Biochemist: A lysine on one strand of our target, a cupin from Caballeronia, sits against aspartates and a phenylalanine of the starting nanobody.

The target sequence is: MVKLFRLSLRLMLSGVLLGSITPNQASAQDAAVAAPKAEQKVLLDNDKVRVVDNRFEPGTELENASRGYRVARALKGGTLIRIYANGKKETIEWKTGEVKYLEPSDPFKLRNVGKTEVVVYVVNLK

The starting nanobody is: QVQLQESGGGLVQPGGSLRLSCAASGTTVSIYTMGWYRQAPGKERELVASIFTDGDTNYAESVEGRFTISRDNVKNTLYLQMNSLKPEDTAMYYCRDFWSDSWGQGTQVTVSS

What does the interface look like?

Structural biologist: Every structure and effect on binding here is computed, not measured. Numbering runs sequentially along each chain, with no antibody scheme. That lysine is Lys89, met by the binder's CDR2. The framework reaches the target's Thr91 and Glu93, while CDR3 covers its Thr79 and the loops bearing Pro58 and Val113 to Lys115.

Biochemist: What does Y32F do in CDR1?

Structural biologist: Binder Tyr32 has no stable target contact, and predicted binding is essentially unchanged. Phenylalanine finds no partner either, so the hydroxyl seems dispensable. The starting design stays.

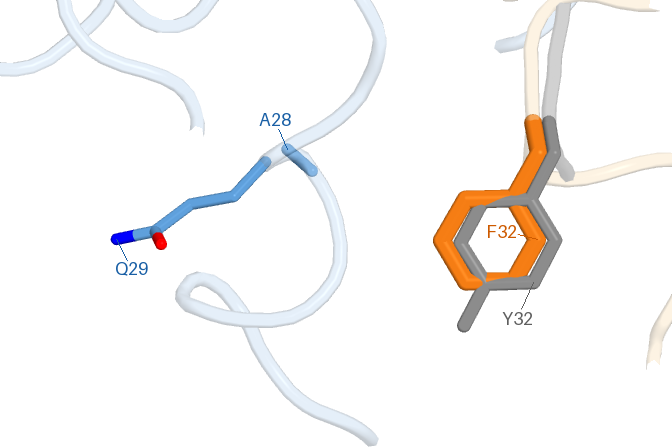
Y32F near target Ala28 and Gln29, with the old side chain gray, the new one orange and target residues blue. Only one of the repeated predictions is pictured each time, with dashes for its possible hydrogen bonds; the discussion ignores those that don't recur across predictions.

Biochemist: And D56T, where binder Asp56 forms a salt bridge with target Lys89?

Structural biologist: It is predicted to diminish binding greatly. No reliable binding arrangement emerges, probably because neutral threonine cannot complement the lysine's charge.

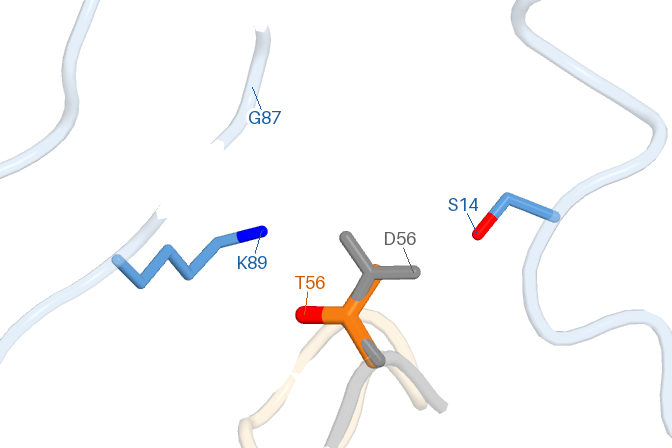
D56T laid onto the earlier pose, with target Ser14, Gly87 and Lys89.

Biochemist: Binder Thr33 only grazes target Val113. What about T33N?

Structural biologist: Predicted binding is improved, making this the best design so far. Asn33 rests against the valine, the nanobody shifts, and its Ser50 gains a hydrogen bond to target Thr91. The benefit may come from that repositioning as much as from the local contact.

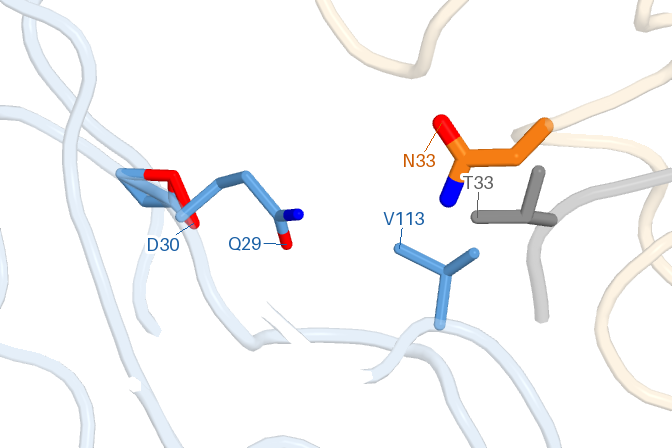
T33N with target Gln29, Asp30 and Val113.

Biochemist: How does R96N fare in CDR3?

Structural biologist: Binder Arg96 hydrogen-bonds to target Thr79 and forms a salt bridge with Glu93. The predicted effect is strongly negative, with no dependable pose. Asparagine is short and uncharged, so it presumably cannot serve those partners.

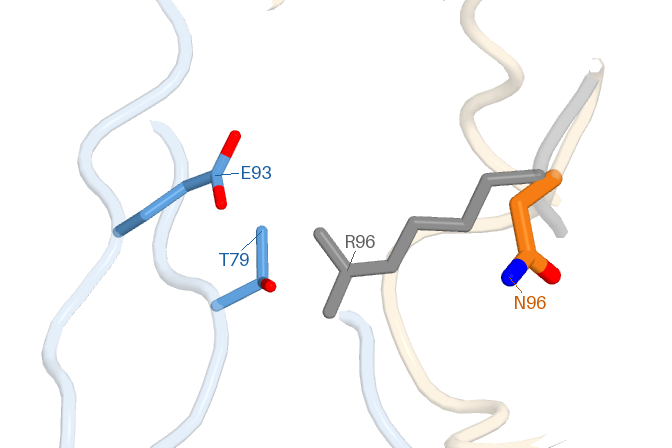
R96N laid onto the earlier pose, with target Thr79 and Glu93.

Biochemist: What about F52H? Binder Phe52 lies against target Ile81, Lys89 and Glu90.

Structural biologist: This variant is expected to be a much weaker binder, and its placement is uncertain. The smaller, more polar ring probably suits the isoleucine and the lysine's hydrocarbon stem poorly.

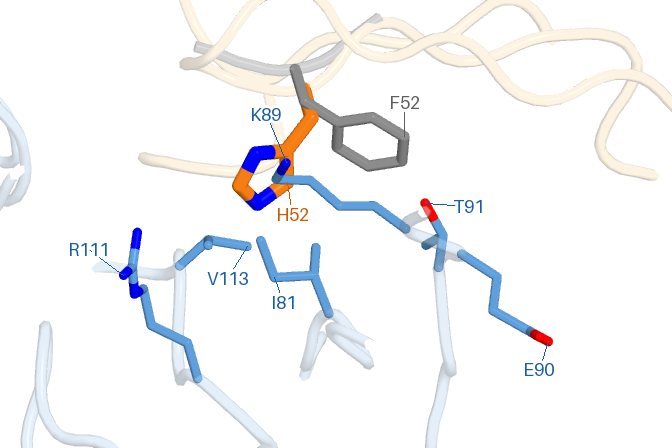
F52H laid onto the earlier pose, with target residues including Ile81, Lys89 and Glu90.

Biochemist: And Y32D?

Structural biologist: In the best design so far, Tyr32 leans on target Ala26. Predicted binding is sharply reduced, with no well-defined pose. Losing the ring or introducing a negative charge could be responsible.

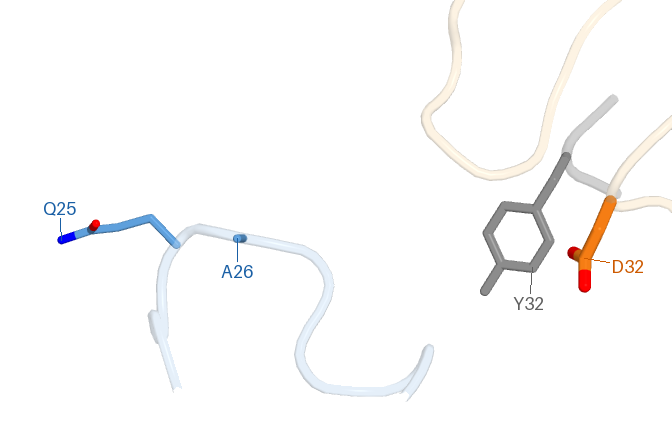
Y32D with target Gln25 and Ala26.

Biochemist: What happens with T53S in CDR2, where threonine sits against target Gln29?

Structural biologist: The substitution is predicted to boost binding, and it joins T33N in the best design so far. Serine, lacking threonine's methyl group, only brushes target Gln29 and Ala31. Those contacts don't explain the gain.

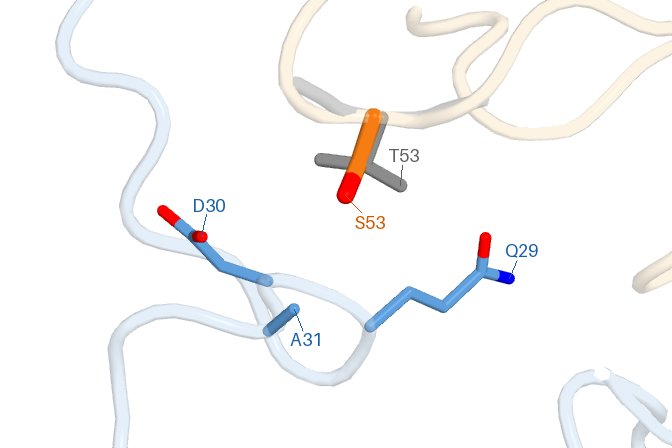
T53S with target Gln29, Asp30 and Ala31.

Biochemist: Binder Tyr32 now just skims target Gln29. What does Y32N do?

Structural biologist: The predicted effect is about neutral, so the variant is not adopted. Asn32 has no lasting contact. The pose shifts, and binder Asp56 regains its salt bridge to target Lys89, which the best design so far lacks. Since the ring appears expendable, charge is the likelier problem with Y32D, although the backgrounds differ.

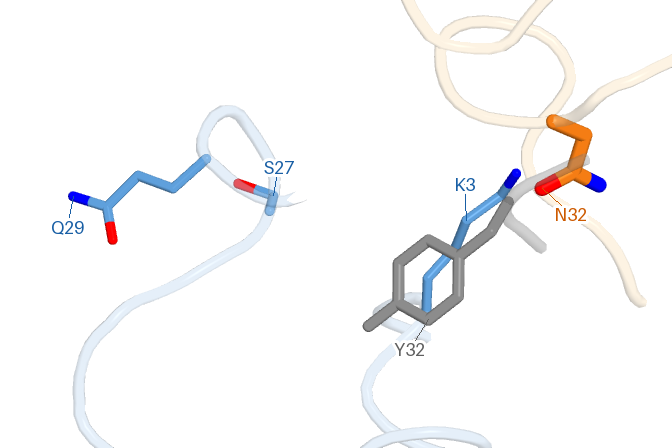
Y32N with target Lys3, Ser27 and Gln29.

Biochemist: And next door, I31L?

Structural biologist: Binder Ile31 has no persistent target contact at this stage. Predicted binding is reduced. Leucine lightly touches target Ala28, and binder Asp56 again pairs with target Lys89, so the contacts leave the decline unexplained.

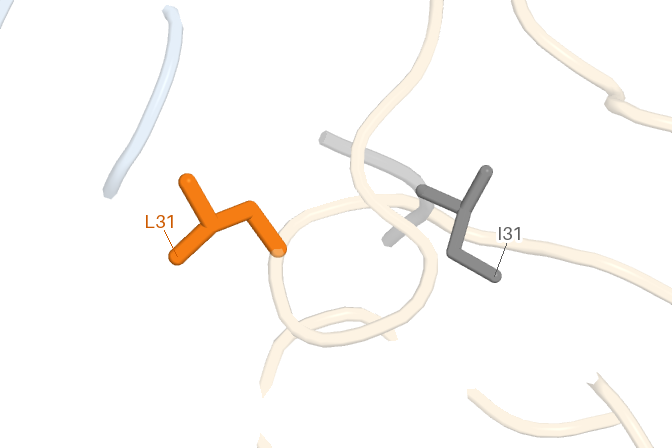
I31L with the old binder laid onto the new pose and no target residue close enough to draw.

Biochemist: What about F98N? That CDR3 ring covers target Thr79, Thr91 and Val113.

Structural biologist: It is predicted to diminish binding severely, leaving no trustworthy pose. The threonine methyl groups and the valine offer a nonpolar patch that a small amide probably cannot cover.

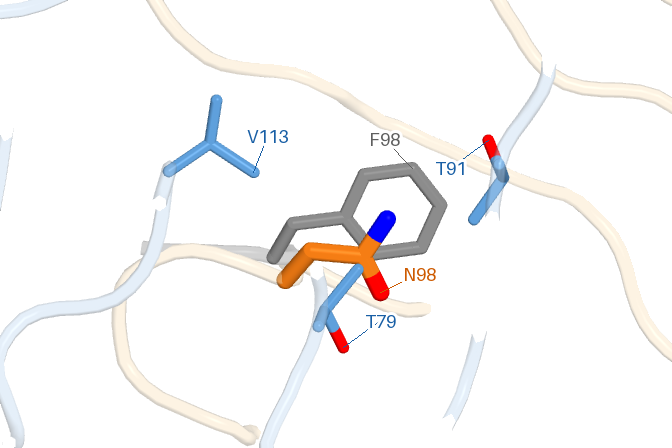
F98N laid onto the earlier pose, with target Thr79, Thr91 and Val113.

Biochemist: Suppose T28I, Y32N and R96K come together?

Structural biologist: Beforehand, binder Thr28 has no regular partner, Tyr32 grazes target Gln29, and Arg96 engages target Thr79 and Glu93. The variant is expected to be a stronger binder, and all three substitutions are carried forward. Ile28 and Asn32 make no stable contact, Lys96 preserves arginine's hydrogen bond and salt bridge, and binder Asp56 recovers its bridge to target Lys89. Lysine appears to supply the charge and reach that asparagine lacks, but no single substitution can take the credit.

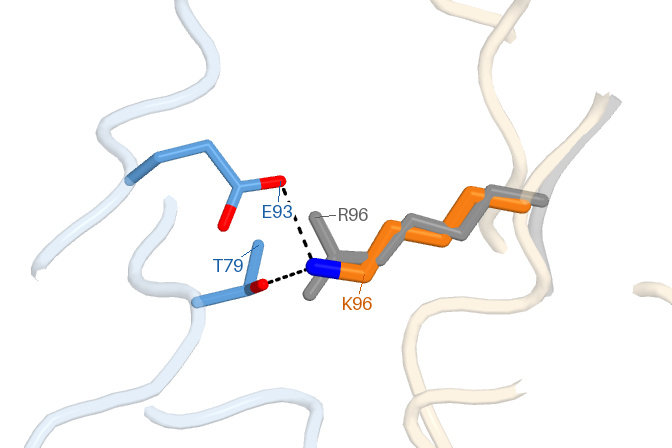
R96K with target Thr79 and Glu93.

Biochemist: What does W99E do?

Structural biologist: Binder Trp99 lies over target Pro58, Gly114 and Lys115, with a backbone-to-backbone hydrogen bond to that lysine. The predicted effect is large and negative. Glutamate keeps the backbone bond but rests on target Val113, which binder Phe98 no longer covers. The broad indole surface seems to be what matters.

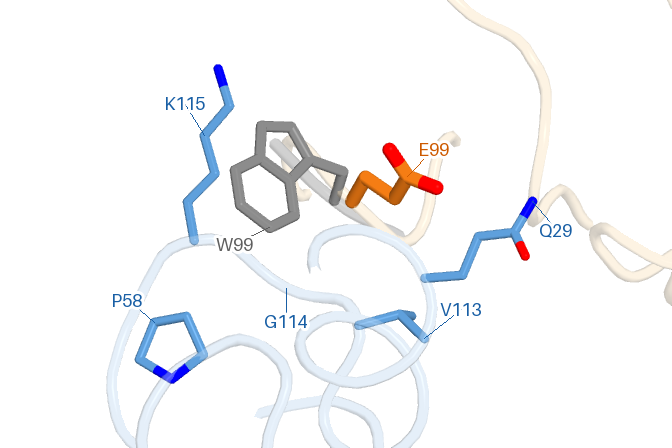
W99E with target Gln29, Pro58, Val113, Gly114 and Lys115.

Biochemist: And N33P, replacing the asparagine against target Val113?

Structural biologist: Predicted binding is greatly reduced, and the nanobody has no clear placement. Proline removes the side-chain amide and restricts the backbone, either of which might spoil the fit.

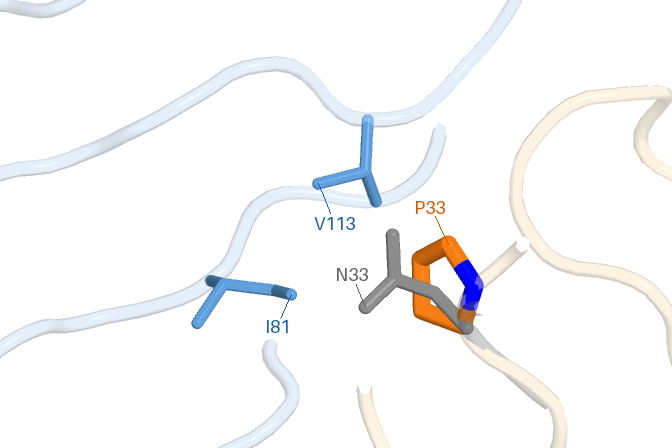
N33P laid onto the earlier pose, with target Ile81 and Val113.

Biochemist: How about F52Y, at the ring touching target Ile81, Lys89 and Glu90?

Structural biologist: Predicted binding is roughly unchanged, so phenylalanine stays. Tyrosine keeps target Ile81 and Lys89, loses Glu90, and hydrogen-bonds to the backbone and side chain of Thr91. Those bonds may only repay the cost of taking the hydroxyl out of water.

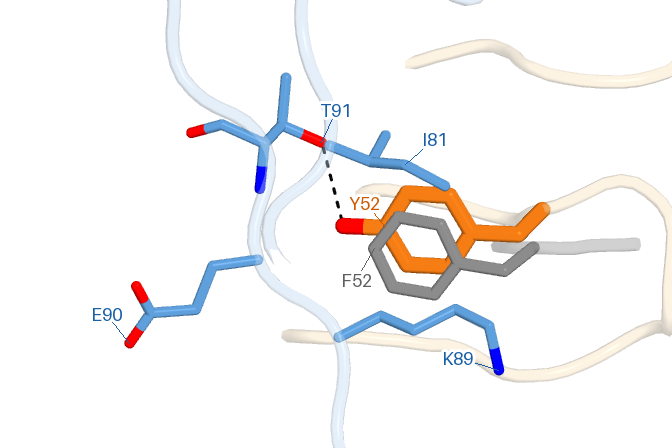
F52Y with target Ile81, Lys89, Glu90 and Thr91.

Biochemist: What if S50G, F52I and D56N are combined?

Structural biologist: Binder Ser50 hydrogen-bonds to target Thr91, Phe52 covers the patch around target Ile81, and Asp56 pairs with target Lys89. A far weaker binder is expected, with no reliable pose. A hydroxyl, an aromatic ring and a charge disappear together, so their effects cannot be separated.

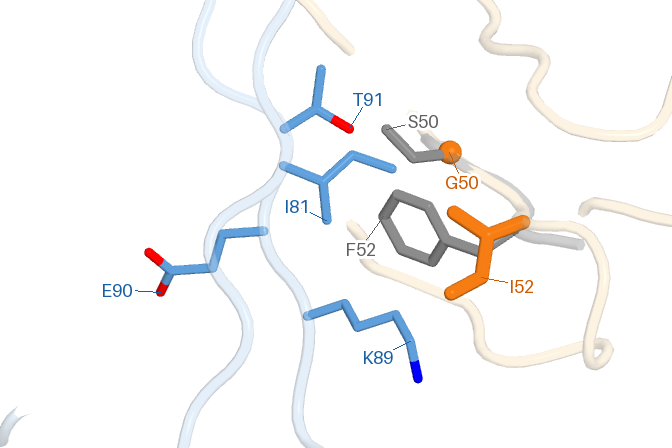
F52I and S50G laid onto the earlier pose, with target Ile81, Lys89, Glu90 and Thr91.

Biochemist: And F52Y with S53A and D54S?

Structural biologist: Binder Phe52 covers that same patch, Ser53 now has no consistent contact, and Asp54 forms a salt bridge with target Lys89. The combination is predicted to diminish binding sharply, and no convincing pose remains. Since F52Y alone is tolerated, losing the aspartate's charge is a plausible cause, though S53A may contribute.

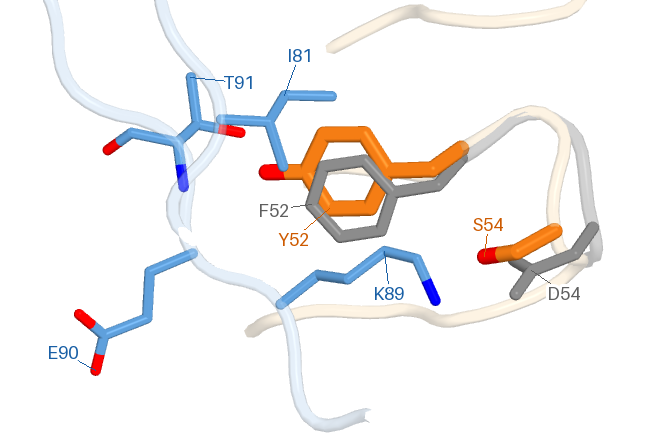
F52Y and D54S laid onto the earlier pose, with target Ile81, Lys89, Glu90 and Thr91.

Biochemist: Which design comes out best overall?

Structural biologist: The one carrying T28I, Y32N, T33N, T53S and R96K. Its predicted binding is much improved over the start, with moderate confidence in the modelled interface.

Its sequence is: QVQLQESGGGLVQPGGSLRLSCAASGTIVSINNMGWYRQAPGKERELVASIFSDGDTNYAESVEGRFTISRDNVKNTLYLQMNSLKPEDTAMYYCKDFWSDSWGQGTQVTVSS

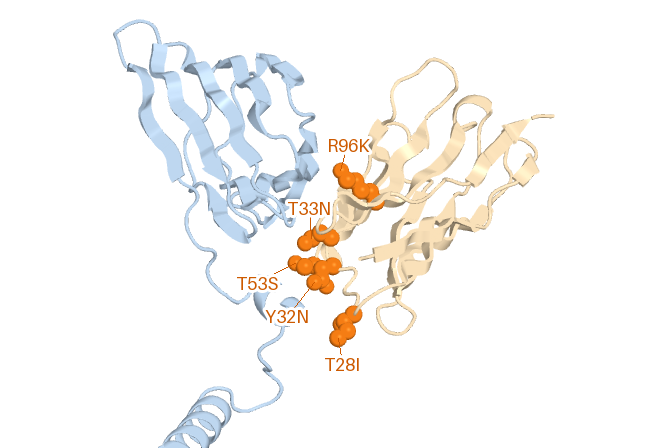
The whole final complex, with the target pale blue, the binder pale orange and side chains that differ from the start as orange spheres.

Biochemist: So what does this target want from a binder?

Structural biologist: The predictions favor complementary charges alongside aromatic packing. On the binder, that means Asp54 and Asp56 facing target Lys89, and a long, positive side chain at 96 reaching target Thr79 and Glu93. They favor phenylalanine or tyrosine at 52 over target Ile81, Phe98 on the threonine and valine patch, and Trp99 against target Pro58, Gly114 and Lys115.

Asparagine at 33, against target Val113, and serine at 53 are each preferred to threonine. Binder Tyr37, Leu47, Ser50 and Asn58 also line the target strand from Lys89 to Glu93, though no variant isolates their contributions.

The predictions argue against neutralizing those charged side chains, swapping the interface rings for smaller polar groups, or placing leucine at 31, aspartate at 32 or proline at 33.